Interviewer: How does a binder grip a patch of loops that offers mostly acidic side chains, polar groups and exposed backbone? That is the problem posed by this site on an EthD family reductase from Haloarculaceae.

The target sequence is: MYKLVVFLEKQADMTHDEFLEHWHGPHVEMAKEMPNLQKYVTSVPVDPEESMYDGIAELYFESLADAEEAGESDLQEEAIEDSKTFLSQVPADRMFVEPIVQLDETE

The starting design, an 86-residue minibinder, is: GFEEEMEKVDEAMKALGMSETQRMKVAREAGRAVAEMRENGEGEEEFAELARKARAMVEYLRERGISPEEAQKAVRVFLARERRAR

Computed backbone of the complex, before any changes:
């Protein structure tokens, strides 16, 4: 299992609420259609004013090949174009990781 | 040069009461503006002038008693507009 971690920065003249409305509305609805996507989690900072980023997106893929295919898709191109309407950095800061569970006591 | 002028911007932001995070967000925006300016053939003199304008804005906002939160937003909007103008 592999994960793309994306660090989002809203446009400076956008309010936190305007950012969330677009991001968790039309952007996420479009991004859910990403090919090969297995799990999709968004995170919002507890204290946005003291956070270097306004959000985190985590996209899970079964393999690196699946993630590469998704990154070459027409949907990825659409996501980049939409990102230009509400993010200040496009493409957003990102890294591809292999998550390694150290403890899991969630129920 | 640009680095020296940006140190003066940081000092002005501290004097206004901006947190380290707020100052880092301003610096990040300034760096992006400079990167765009460099792509368009501008050089060190233009970078230093951008920094001087940012410092003047911070000092003006401080004199007007603008809160750190509103001041960092205003300076970042200014820098983002400078970037887009390229």
């Amino acid at each position: 299992m592999y994960k793309l971690v994306v660090f989002l920065e809203k446009q400076a003249d956008m309010t936190h609420d305007e950012f969330l409305e677009h991001w968790h509305g039309p952007h996420v609805e479009m991004a859910k259609e990403m090919p090969n996507l297995q799990k999709y989690v968004t995170s919002v900072p507890v204290d946005p004013e003291e956070s270097m980023y306004d959000g985190i997106a985590e996209l899970y893929f079964e393999s690196l090949a699946d993630a590469e295919e998704a990154g070459e898709s027409d949907l990825q191109e659409e996501a980049i174009e939409d990102s230009k309407t509400f993010l200040s950095q496009v493409p957003a800061d990102r890294m591809f990781v292999e998550p390694i569970v150290q403890l899991d006591e969630t129920e | 040069g640009f680095e020296e002028e940006m140190e003066k911007v940081d000092e002005a932001m501290k004097a206004l009461g901006m947190s380290e995070t707020q100052r880092m967000k301003v610096a990040r925006e300034a760096g992006r503006a400079v990167a765009e300016m460099r792509e368009n053939g501008e050089g060190e003199e233009e970078f230093a002038e951008l920094a001087r304008k940012a410092r003047a804005m911070v000092e003006y906002l401080r004199e007007r008693g603008i809160s750190p939160e509103e001041a960092q937003k205003a300076v970042r909007v200014f820098l983002a507009r400078e970037r887009r103008a390229r």

Designer: The binder meets those loops mainly with helices 2 and 4. All structures and outcomes here are computed, with no experimental confirmation. I mark target residues as such; all others belong to the binder.

Interviewer: If T21V, Q22N and K73R go in, is the complex more or less stable?

Designer: More stable, by prediction, so this candidate becomes the baseline. On helix 2, V21 keeps threonine's packing against target E50 and M52 and adds target S51. Where Q22 only grazes the loop, the shorter N22 hydrogen-bonds to target E50 and the backbone of target E49. On helix 4, R73 finds no steady partner, but Q72 gains a hydrogen bond to target E49, and R84 a salt bridge to target D13.

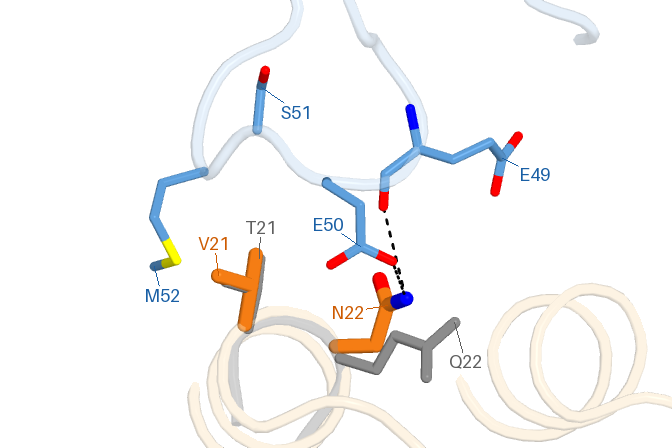
T21V and Q22N beside target E49, E50, S51 and M52, with old side chains gray, new ones orange and target residues blue. These views use one predicted model apiece and draw its polar contacts as dashes; the text goes by what most predictions agree on, which may be fewer bonds.

Interviewer: Is a candidate with R28W and R84Y worth synthesizing for tighter binding?

Designer: No, it is predicted to bind far worse. In the baseline, R28 on helix 2 forms a salt bridge with target E9, hydrogen-bonds to the backbone of target M52 and packs against both, while R84 pairs with target D13. Neutral aromatic rings cannot replace those salt bridges, a plausible cause, though the candidate cannot be placed reliably on the target.

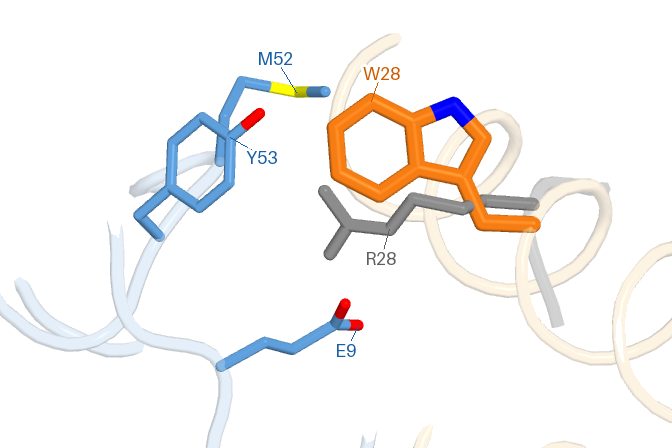
R28W with target E9, M52 and Y53.

Interviewer: Is R32Y with E69V better, worse or the same as the baseline?

Designer: Far better in the prediction, and both mutations carry forward. On helix 2, R32 has a salt bridge to target E9 and contacts target Q89. Y32 instead hydrogen-bonds to target E9 and lies against target E9, S88 and Q89, so broader packing may outweigh the lost charge. On helix 4, V69 rests against target E49, replacing an acid near an acid. The two contributions aren't separated.

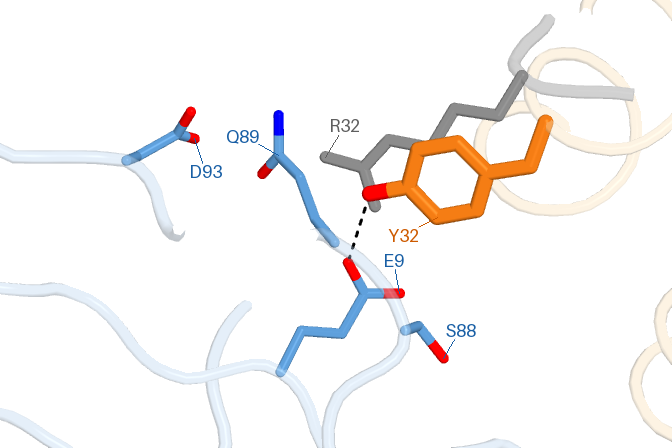
R32Y with target E9, S88, Q89 and D93.

Interviewer: Do Q72L and R73Q damage the interface?

Designer: Yes, predicted binding suffers. In this baseline both helix 4 residues hold target E49, Q72 by a hydrogen bond and R73 now by a salt bridge. Leucine's side chain cannot hydrogen-bond, glutamine has no charge, and both links vanish. New contacts, including a salt bridge from R76 to target E9, apparently don't compensate.

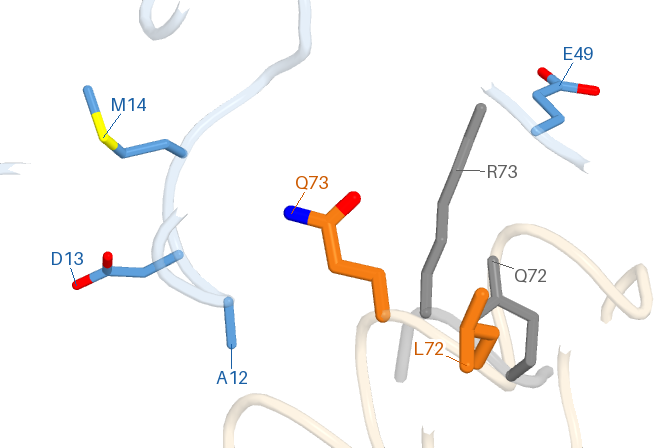
Q72L and R73Q with target A12, D13, M14 and E49.

Interviewer: Is binding lower or higher after N22K, M24I and R83L?

Designer: Much lower, as modelled. K22 turns a hydrogen bond with target E50 into a salt bridge, and I24 on helix 2 touches target M52 as methionine does. But L83 on helix 4 loses arginine's hydrogen bond to the backbone of target S88, and K25 on helix 2 releases the backbone of target P48 and E49. An added charge pair guarantees nothing.

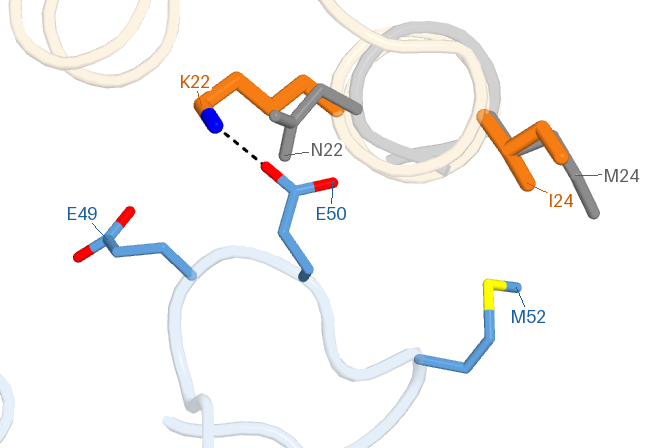
N22K and M24I with target E49, E50 and M52.

Interviewer: With M24H, K25Y and Y32E, would the complex be more or less stable?

Designer: Far less stable, by prediction, with no trustworthy bound arrangement. Baseline K25 hydrogen-bonds to the backbone of target P48, E49 and S51, and joins M24 against target M52. Tyrosine probably cannot reproduce that three-way hold, and E32 would bring negative charge toward target E9.

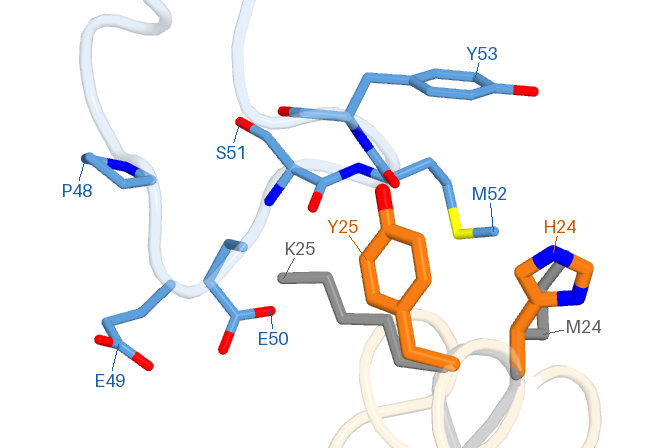
K25Y and M24H, laid onto the earlier design's pose, with target P48 through Y53.

Interviewer: Would F2E with R83L be worth making for a tighter complex?

Designer: No, it is expected to bind worse. Position 2 on helix 1 has no lasting target contact either way, while L83 again gives up the bond to the backbone of target S88. That suggests R83 matters, although F2E could affect the binder's own fold.

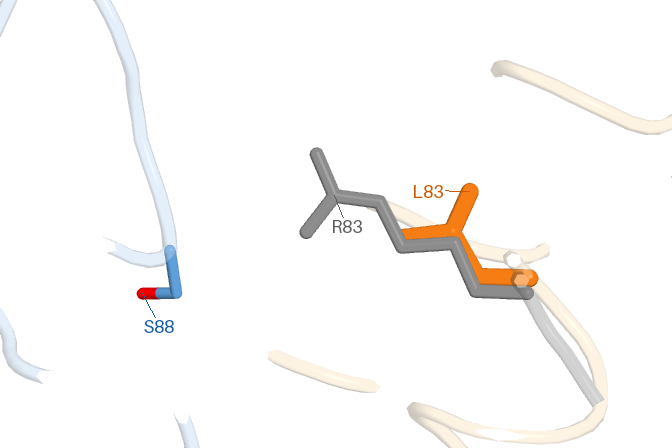
R83L with target S88.

Interviewer: How does a candidate with V21H, N22K and K25Y compare with the baseline?

Designer: Far worse, the prediction says, and its placement is too uncertain to read contacts. V21, N22 and K25 all hold the target loop from P48 to M52. Larger side chains may crowd that loop and disrupt its hydrogen bonds.

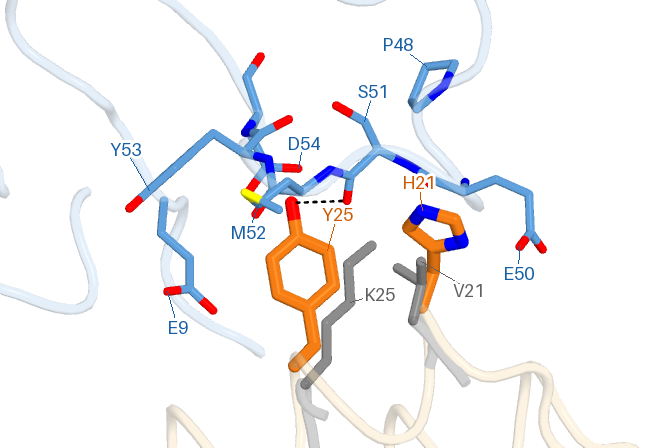
K25Y and V21H with target residues including P48, E50, S51 and M52.

Interviewer: Do M24I, R28V and Y32L harm the interface?

Designer: Yes, predicted binding suffers badly, and no dependable complex emerges. Valine and leucine lack the polar groups with which R28 and Y32 hold target E9, a likely cause. What I24 does to the packing against target M52 can't be seen here.

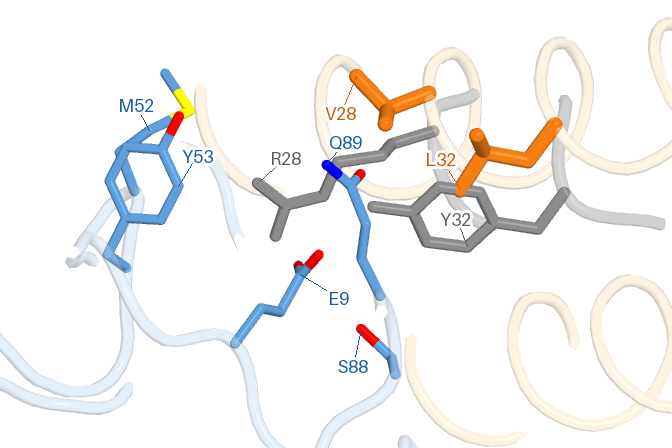
R28V and Y32L with target E9, M52, Y53, S88 and Q89.

Interviewer: Does binding go up or down with V21T and V69K?

Designer: Neither; it is computed to be essentially the same, so the baseline stays. Threonine, shaped much like valine, keeps the packing against target E50, S51 and M52. K69 only brushes target E49, where valine packs, and forms no salt bridge. Neither valine seems essential, unless opposing effects cancel.

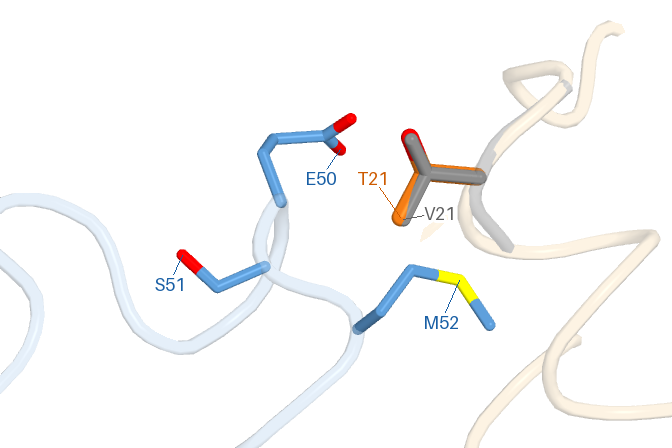
V21T with target E50, S51 and M52.

Interviewer: Would V21I, N22R and Y32R make the complex more or less stable?

Designer: Much less stable, as modelled. I21 keeps valine's packing partners, and R22 and R32 form salt bridges with target E50 and E9 respectively. However, tyrosine's packing disappears, as do the hydrogen bonds from K25 and Q72 to target E49. Exposed salt bridges compete with water and may be poor compensation.

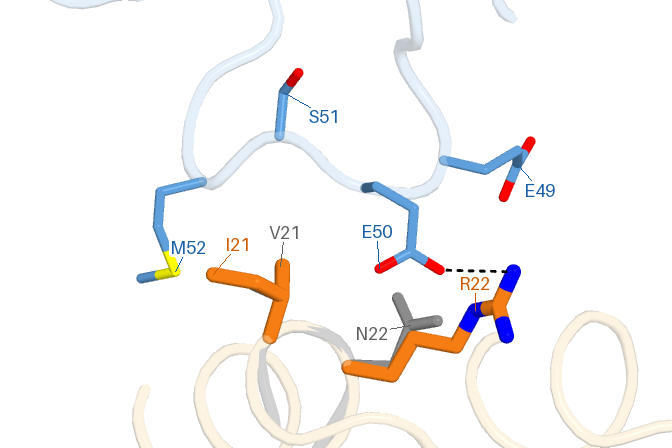
V21I and N22R with target E49, E50, S51 and M52.

Interviewer: If I want tighter binding, is E29L with Y32E worth synthesizing?

Designer: No, predicted binding is far worse. L29 on helix 2 removes a negative charge near target E9 but makes only glancing contacts. E32 puts that charge back beside target E9 and loses the ring's packing, despite a hydrogen bond to target S88. K25 and R28 also lose contacts, so the disturbance seems to spread along the helix.

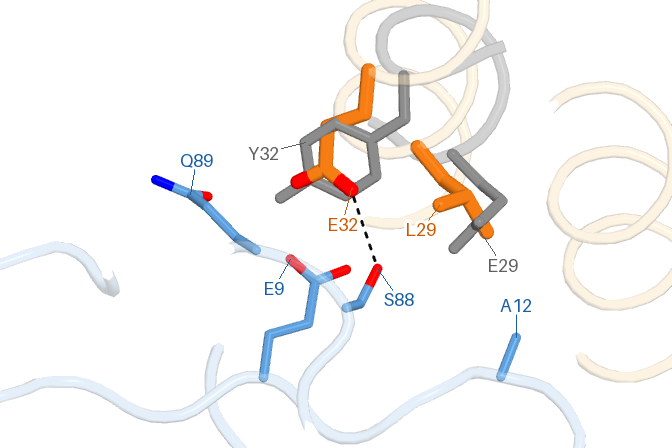
Y32E and E29L with target E9, A12, S88 and Q89.

Interviewer: Is V21A with R84Q better than the baseline, worse or the same?

Designer: Far worse, by prediction. Alanine hardly reaches target E50, S51 and M52, which valine covers, and neutral Q84 loses the salt bridge to target D13. Either loss could matter, and contacts from N22, K25 and R28 shift too.

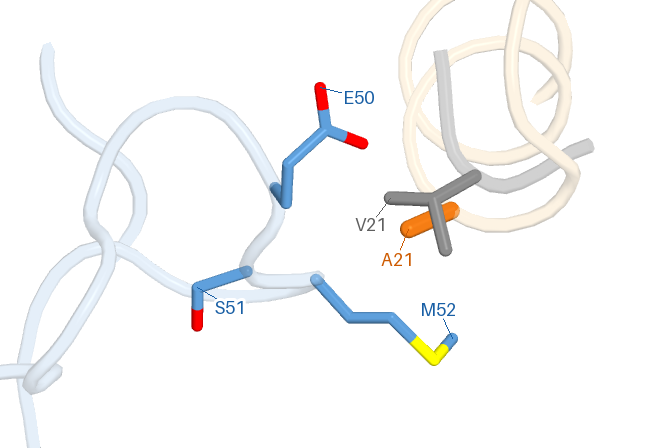
V21A with target E50, S51 and M52.

Interviewer: Is the interface damaged by E29Q and R76S?

Designer: No, predicted binding benefits, and this candidate becomes the baseline. E29 sits close to the like charge of target E9, whereas Q29, similar in size but neutral, hydrogen-bonds to target E9 and S88. Position 76 on helix 4 only skims the target before and after. N22 regains its backbone bond to target E49, while Q72 lets go of that residue. Turning repulsion into hydrogen bonding is the likeliest explanation, though E29Q isn't isolated.

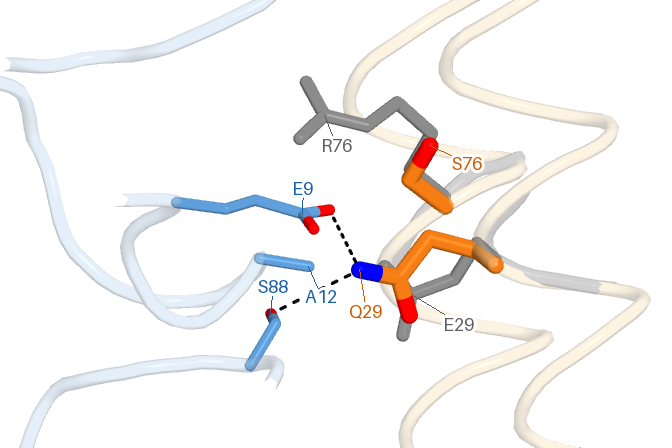
E29Q and R76S with target E9, A12 and S88.

Interviewer: After V21H and Y32H, is binding lower or higher?

Designer: Much lower in the prediction. H21 gains a backbone hydrogen bond to target E50 but stops packing against target S51. H32 keeps a hydrogen bond to target E9, yet its smaller ring covers only target Q89. K25 loses packing too, suggesting that hydrogen bonds don't make up for a looser fit.

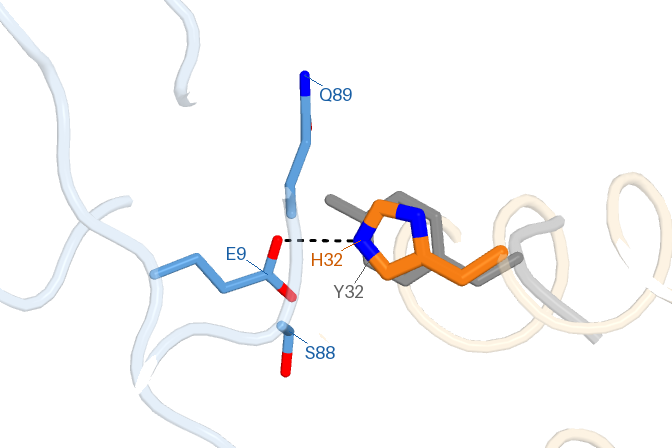
Y32H with target E9, S88 and Q89.

Interviewer: If K25A, R28K and R73K go in, does the complex gain or lose stability?

Designer: It is predicted to lose a great deal. A25 loses lysine's whole hold on the target loop. K28 keeps the salt bridge to target E9, but not arginine's packing or its bond to the backbone of target M52. K73 still pairs with target E49, so the helix 2 mutations are the likelier cause.

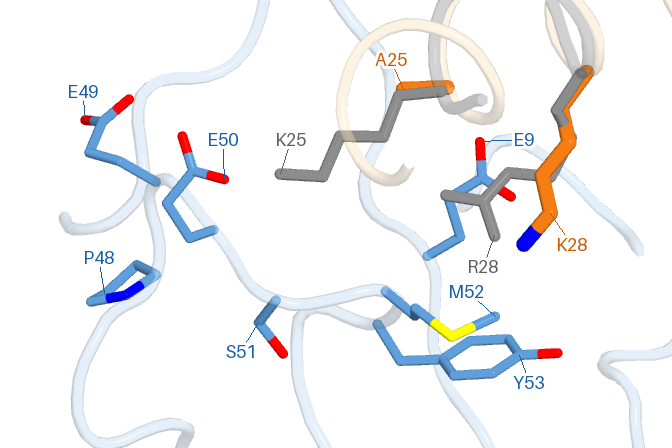
R28K and K25A with target E9 and P48 through Y53.

Interviewer: Which design comes out best overall?

Designer: The one carrying T21V, Q22N, E29Q, R32Y, E69V, K73R and R76S. It is predicted to bind far better than the start, with a confidently modelled interface.

Its sequence is: GFEEEMEKVDEAMKALGMSEVNRMKVARQAGYAVAEMRENGEGEEEFAELARKARAMVEYLRERGISPVEAQRAVSVFLARERRAR

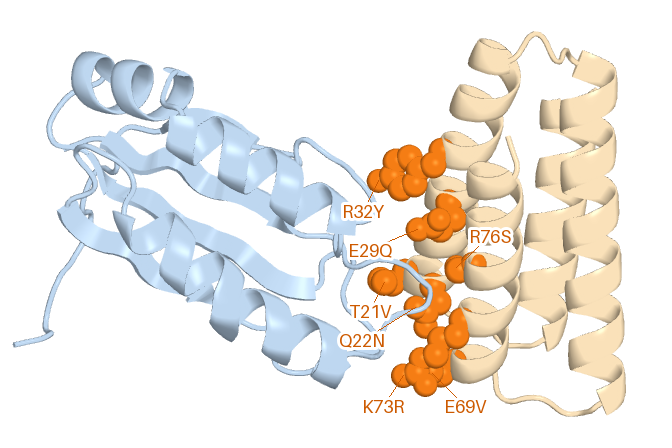
The whole final complex, with the target pale blue, the binder pale orange and side chains that differ from the start as orange spheres.

Interviewer: So what does this target want from a binder?

Designer: Since mutations come in groups, individual preferences are inferences. The predictions favor an interface carried by helix 2: valine or threonine at 21, a short amide at 22, methionine at 24 against target M52, and lysine at 25 to bond with the loop's backbone. Around target E9, they favor arginine at 28, a neutral amide at 29 and tyrosine at 32, which both packs and hydrogen-bonds. Helix 4 supports this with arginines at 73, 83 and 84, reaching target E49, the backbone of target S88 and target D13 respectively.

They disfavor acids near target E9, alanine or histidine at 21, and replacing K25, R28 or Y32. Nor do they reward positive charge indiscriminately: every candidate with lysine or arginine at 22 fares far worse. On this acidic site, they favor side chains that fit closely while bonding to its carboxylates and exposed backbone.